Changing a minibinder against the nitroimidazole reductase NimA

A histidine on one strand of bacterial NimA sits amid the site studied here, with a positively charged loop to one side and hydrophobic helix residues to the other. The starting binder, 65 residues long, covers this surface with its strands and a long loop. All structures and outcomes below are computed, and none has been tested by experiment.

Target: MRKDVTDDPAIVAEVLRAAEFMSLAVQDAQGLYCVPVNFACRDGVLFFHSAKKGRKIEALRRAEAAGTSVAFSAATDLKVKTGDKACQWGYTFRCVLGSGTVRELSDPAEARAGLGVIMAKYAGSDDFPYDEGILTKTAVLALRVGQATARLKLA

Starting binder: MVFEFKTLEEALEFLEEQGAKLIIADFNDPNDKEAGSVDPYQNKETGAVFFLFSSPESVEVYQIK

Co-folded model of the target and the binder:
Amino acid sequence: MRKDVTDDPAIVAEVLRAAEFMSLAVQDAQGLYCVPVNFACRDGVLFFHSAKKGRKIEALRRAEAAGTSVAFSAATDLKVKTGDKACQWGYTFRCVLGSGTVRELSDPAEARAGLGVIMAKYAGSDDFPYDEGILTKTAVLALRVGQATARLKLA
Amino acid sequence: MVFEFKTLEEALEFLEEQGAKLIIADFNDPNDKEAGSVDPYQNKETGAVFFLFSSPESVEVYQIK
């Protein structure tokens, strides 16, 4: 494994916690589909939401039914490092590349819990009354990470 | 509470009037004219939370806080 690459779960989880969004790559009838999603990581599971209609949710449902992996990447802390000399210029970042299996959370209690994980990250709280109207109109998905590696370029 | 709108623009104006900012985006394929979206918004000063549901058939905002 390269010196700047690790599969340490704690490091992978920290990068995923810090990243604002990830890109998902999934195969559908039209070909490869790559789409950004906001997400939250908890216990090796990436939670994200979607409308219940559209190419994204249909591609994910196809992947779930087929048992095929969905790939993802997430990057954070992207900065150009500068200096007075060209040799001092560089690029710093933290990123994760990975894949896993996706499941749509059809049980309302699971969907509510998953949405809470997402909202804790982006709203600062999971303590919201998600009524049936919200849960009926919102798909919540869980991607269980099967393989992931982090690359850290810190200096 | 549920608020219904004729257009997405009207819903976005309502959310702006509530001081709410997008916190989670539901990205769609721009070529998919049938896709819906679910976009949470929050007023960070008051903590109010809104879910914007949009589709070709309807535009609704659910206020849950």

Each round changes the parent sequence, the best binder so far, and is compared with it. Changes always refer to binder residues.

In round 1, D26→A/D32→W/Y62→F is predicted to weaken binding greatly. In the binder's loop, D26 forms a salt bridge with target K56 and a hydrogen bond to the backbone of target A51; alanine can make neither. W32 trades a hydrogen bond to target R55 for packing, while F62 keeps the tyrosine's contacts. The lost polar bonds are the likely cost.

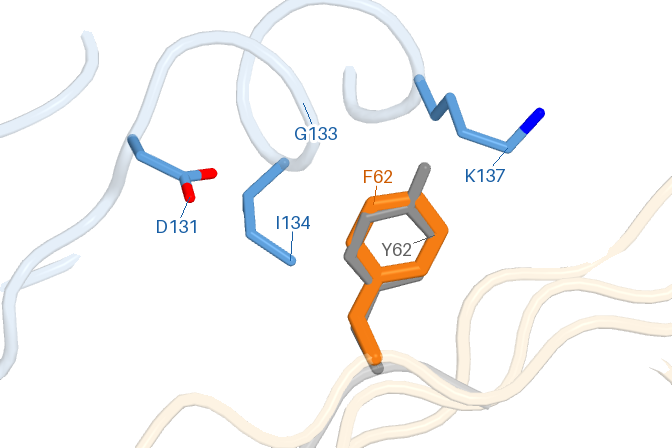
Y62→F beside target G133, I134 and K137, with the old side chain gray, the new one orange and target residues blue. Only one of the repeated predictions is pictured each time, with dashes for its possible hydrogen bonds; the discussion ignores those that don't recur across predictions.

Round 2 makes K44→R/E60→M, and predicted binding is essentially unchanged. Arginine preserves the hydrogen bond to the backbone of target Y122. Methionine gives up the salt bridge to target K137, which therefore seems dispensable. The parent sequence stays.

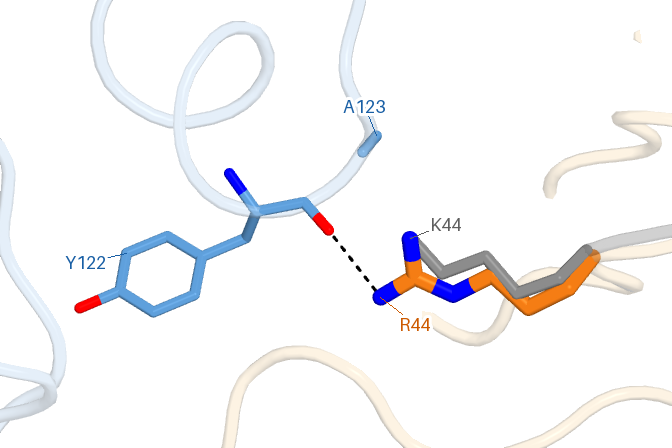
K44→R near target Y122 and A123.

With F51→Y/F53→N/Y62→A, round 3 is far less likely to bind, by the model. These strand positions originally cover target I134 with aromatic rings. Y51 loses target L115 and M119, N53 loses I134, and A62 has no lasting contact. Adding polarity and removing bulk probably spoils this hydrophobic patch.

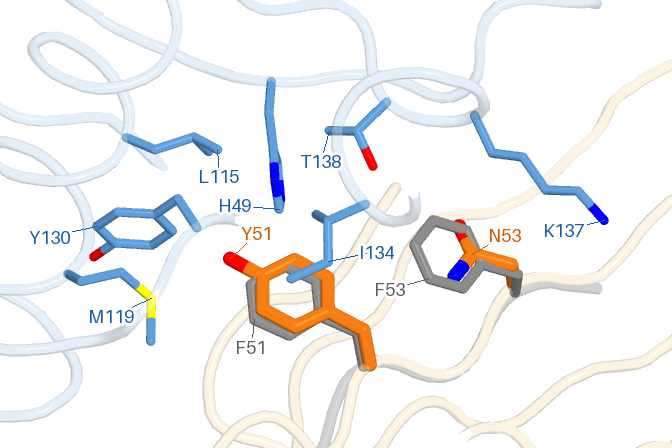
F51→Y/F53→N with target L115, M119, I134 and K137.

Round 4, A25→Q/D29→S/E34→W, sharply reduces predicted binding. Q25 keeps its backbone bond to target N38, and position 34 only grazes the target before and after. Serine at 29 loses the salt bridge to target R55 and the backbone bond to target Y33, making it the likeliest cause.

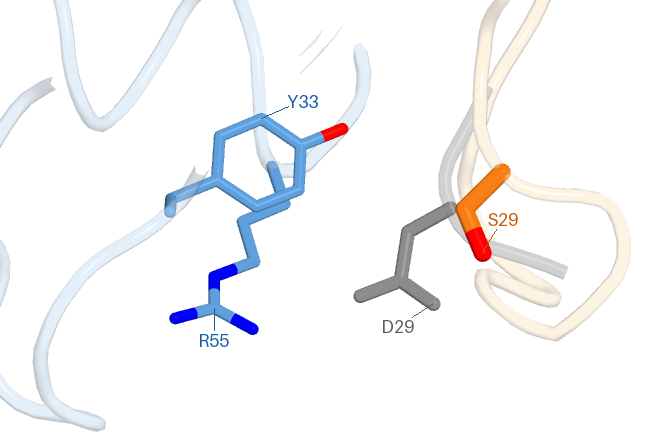
D29→S beside target Y33 and R55.

Round 5 brings P40→I/K65→R, which is predicted to strengthen binding. Strand position 40 moves its contact from target H49 to M119, a suitable hydrophobic partner for isoleucine. At the binder's end, R65 still rests against target F128 and adds a hydrogen bond to the backbone of target D127. Either could help, and both enter the parent sequence.

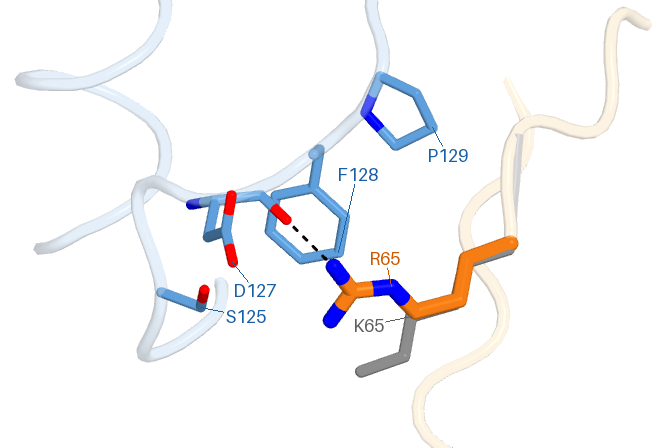
K65→R with target D127 and F128.

After F53→W/R65→K in round 6, predicted binding is about the same. W53 touches target K137 but no longer I134, and K65 drops the bond to target D127. This hints that I40 matters more than R65, although a new salt bridge from binder E57 to target K53 may compensate. Neither change is kept.

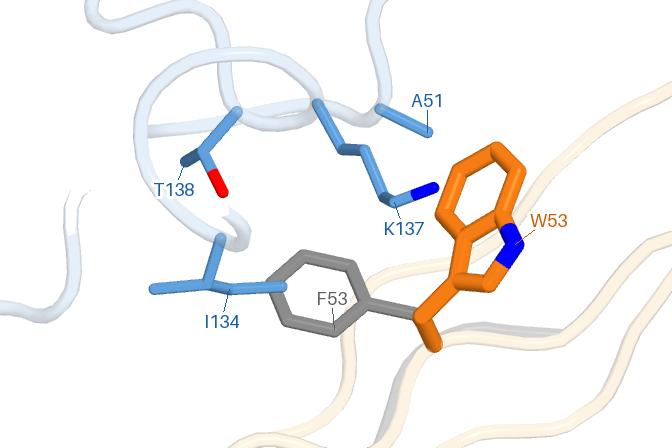
F53→W near target I134 and K137.

The round 7 pair, I24→V/F27→P, is predicted to weaken binding. V24 touches more target residues, adding H49 and I118, and P27 still meets target P36. However, binder D29 and Q42 lose hydrogen bonds to the target, perhaps because proline constrains the loop or the smaller valine shifts the strand.

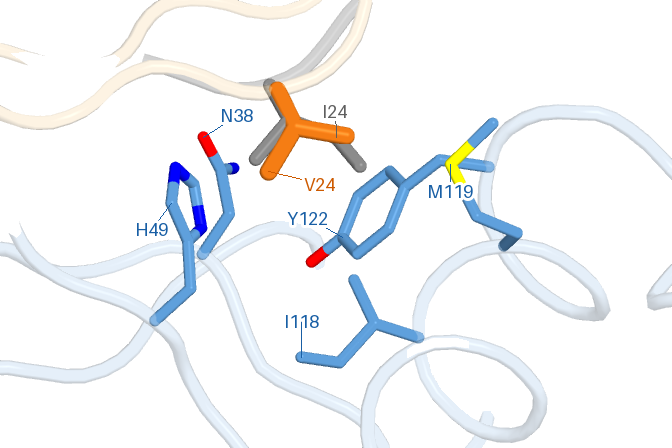
I24→V among target N38, H49, I118 and Y122.

In round 8, D32→E/E60→K/I64→W reduces predicted binding. W64 spreads across the target, reaching R112, L115 and M119, and E32 keeps its bond to target R55. But K60 puts a positive charge next to target K137, and binder D29 lets go of target Y33 and R55. These costs apparently outweigh the broader tryptophan contact.

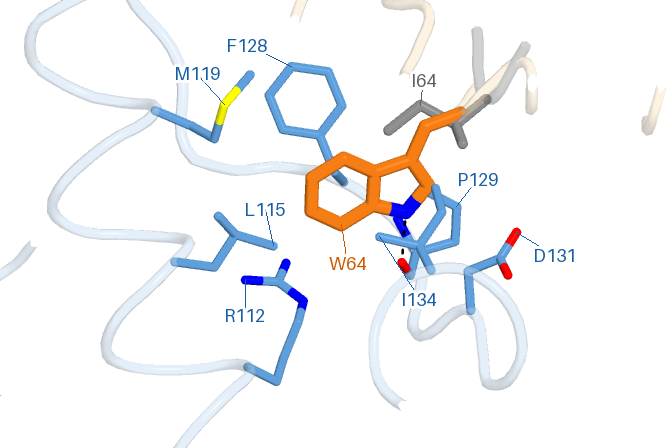
I64→W with target R112, L115, M119, F128 and P129.

Round 9 tries G36→D/F53→D and leaves predicted binding much as it was. D36 retains the backbone-to-backbone bond with target K53. Binder D53 exchanges contact with target I134 for a salt bridge to K137, possibly an even trade. The parent sequence is retained.

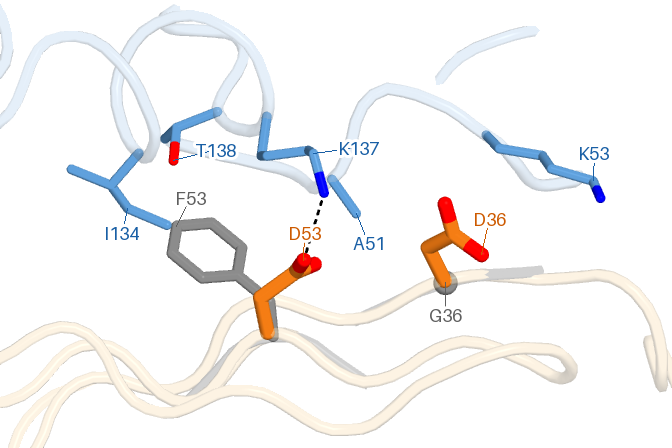
F53→D/G36→D with target K53, I134 and K137.

D32→G/I40→D/I64→V makes round 10 less likely to bind, by the model. G32 loses target R55, and V64 loses target Y130 and I134. D40 gains a hydrogen bond to target H49 but sets a charge against the nonpolar M119. Binder G36 and V38 also lose backbone bonds, so no single cause stands out.

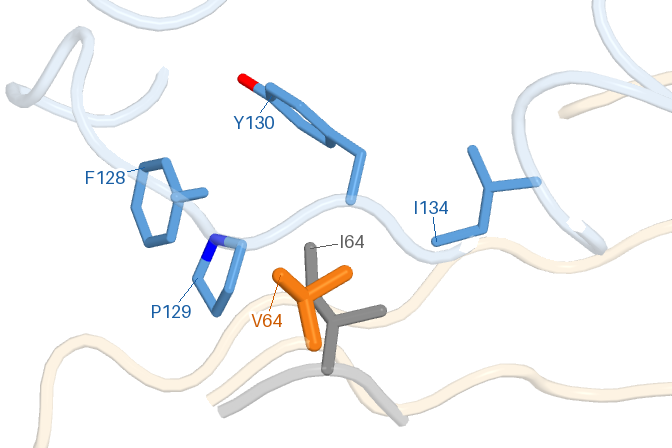
I64→V beside target F128, P129, Y130 and I134.

For round 11, E34→M/V38→F/E60→W, predicted binding is greatly reduced. M34 remains peripheral, and W60 replaces the salt bridge to target K137 with packing. Binder F38 stays on target H49 but swaps target A51 for T138, while binder G36 and Q42 lose hydrogen bonds. The ring may be too large here, displacing its strand.

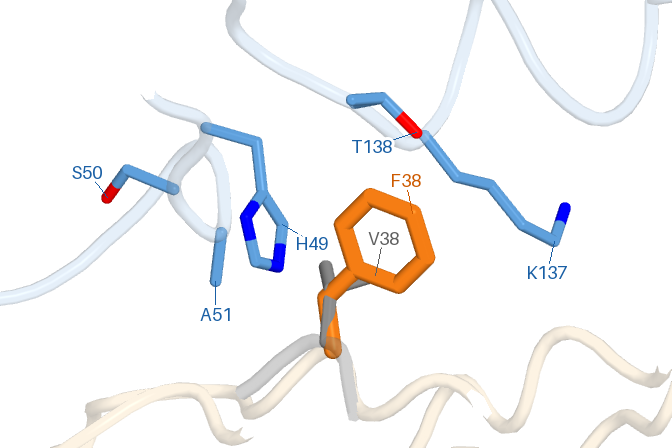
V38→F near target H49, A51 and T138.

Round 12 introduces A25→S/F53→Y/S58→A, with little effect on predicted binding. S25 keeps the bond to target N38, which uses the binder's backbone, and position 58 stays clear of the target. Y53 lies against target K137 and leaves I134. None of these is carried forward.

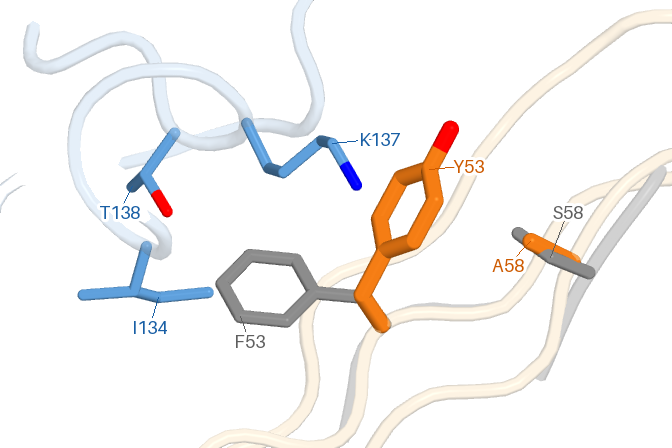
F53→Y/S58→A near target I134, K137 and T138.

In round 13, E16→K/G36→A/D39→N improves predicted binding. Positions 16 and 39 make no stable target contact before or after, and A36 keeps glycine's backbone bond to target K53. The contacts do not explain the gain; alanine might steady the loop, or the altered charges might favor the binder's fold. All three join the parent sequence.

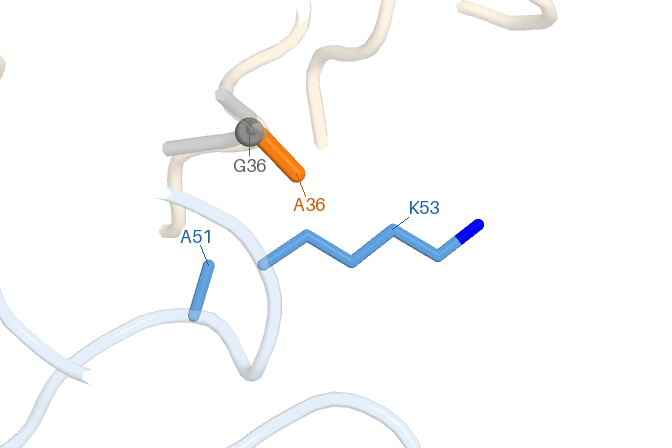
G36→A beside target A51 and K53.

Round 14, I23→F/D29→Q/K44→A, is predicted to weaken binding. F23 reaches target M119, but binder I40 loses that same partner, suggesting crowding. Neutral Q29 holds target Y33 yet loses R55. A44 forfeits the bond to target Y122, and binder Q42 leaves target A123.

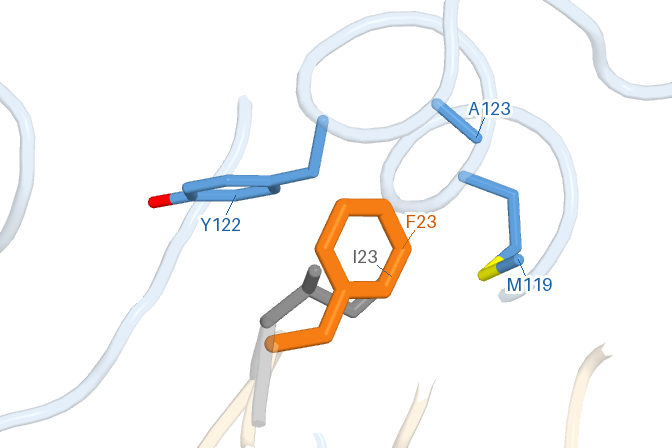
I23→F with target M119, Y122 and A123.

With S58→L/Y62→F in round 15, predicted binding holds roughly level, and the parent sequence stands. L58 only brushes target K137. F62 loses the hydrogen bond to that lysine but still covers target D131, G133 and I134. The hydroxyl seems optional, which points to the loop changes as the trouble in round 1.

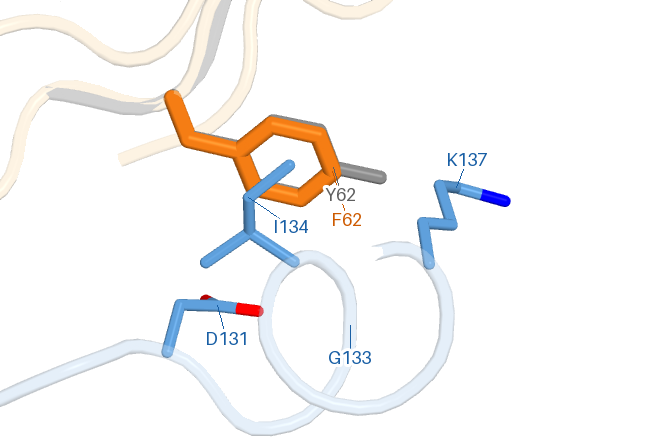
Y62→F against target D131, G133, I134 and K137.

Round 16 makes D26→N/D32→E and is less likely to bind, by the model. Asparagine, similar in shape to aspartate but uncharged, keeps the bond to target A51 while losing S50 and the K56 salt bridge. E32 preserves its bond to target R55, though binder D29 packs less against that arginine. The missing charge is a plausible cause, but E32 also featured in round 8 and may contribute.

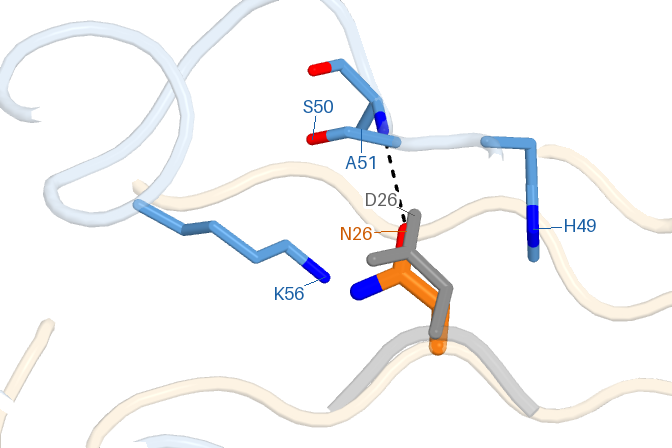
D26→N with target S50, A51 and K56.

In round 17, D26→S/F51→I reduces predicted binding. Serine offers target K56 a hydrogen bond in place of a salt bridge and loses target S50 and A51. Binder I51 reaches only target I134, where phenylalanine also spanned L115, M119 and Y130. Both changes may cost something.

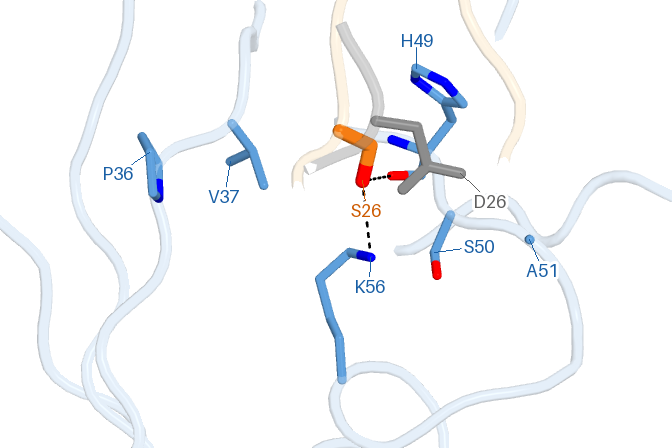
D26→S near target S50, A51 and K56.

Round 18 combines A36→Q/F53→D, which is predicted to weaken binding. Q36 adds hydrogen bonds to the backbone of target K52, K53 and K137, and binder D53 again forms a salt bridge with K137. These gains do not explain the decline. Since D53 was tolerated in round 9, glutamine is the likelier cause, though the parent sequence differs.

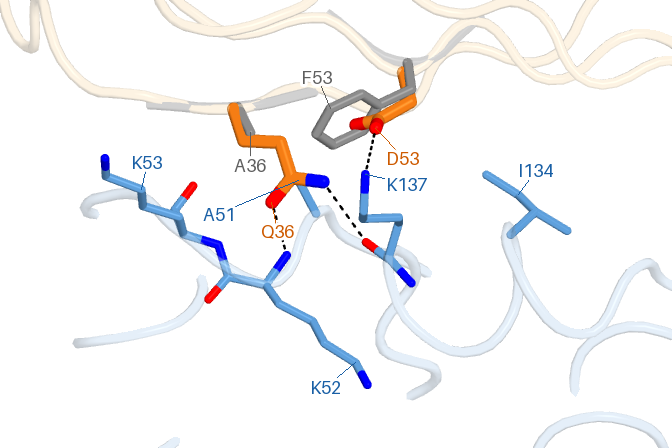
A36→Q/F53→D with target K52, K53 and K137.

The best design is that of round 13, carrying E16→K/G36→A/D39→N/P40→I/K65→R. It has a confidently modelled interface and is predicted to bind far better than the start.

Final binder: MVFEFKTLEEALEFLKEQGAKLIIADFNDPNDKEAASVNIYQNKETGAVFFLFSSPESVEVYQIR

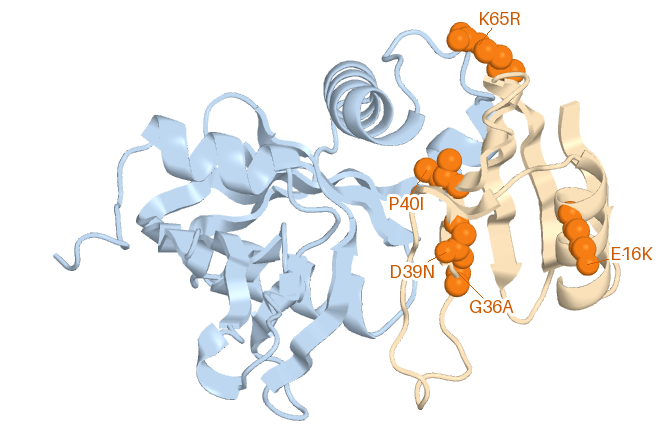
The final complex, with the target pale blue, the binder pale orange and side chains that differ from the start as orange spheres.

Because changes came in groups, lessons about single positions remain inferences. The predictions favor aspartates at binder positions 26 and 29, paired with target K56 and R55, and another at 32, bonded to the backbone of R55. They also favor binder F51 across target L115, M119, Y130 and I134, supported by isoleucines at 40 and 64 and an aromatic ring at 62.

Around the target's central H49 and neighboring N38 and K53, the predictions favor binder I24, a compact V38 and intact backbone bonds from positions 25, 36 and 38, with alanine at 36. Binder I23, Q42 and a long basic side chain at 44 hold target Y122 and A123. Positions 53, 58 and 65 appear more forgiving.

The predictions argue against removing the loop's negative charges, making 51 smaller or more polar, placing a positive charge beside target K137, or adding bulk at 23, 38 or 64. New contacts are no sure gain in predicted binding, especially when established ones are lost.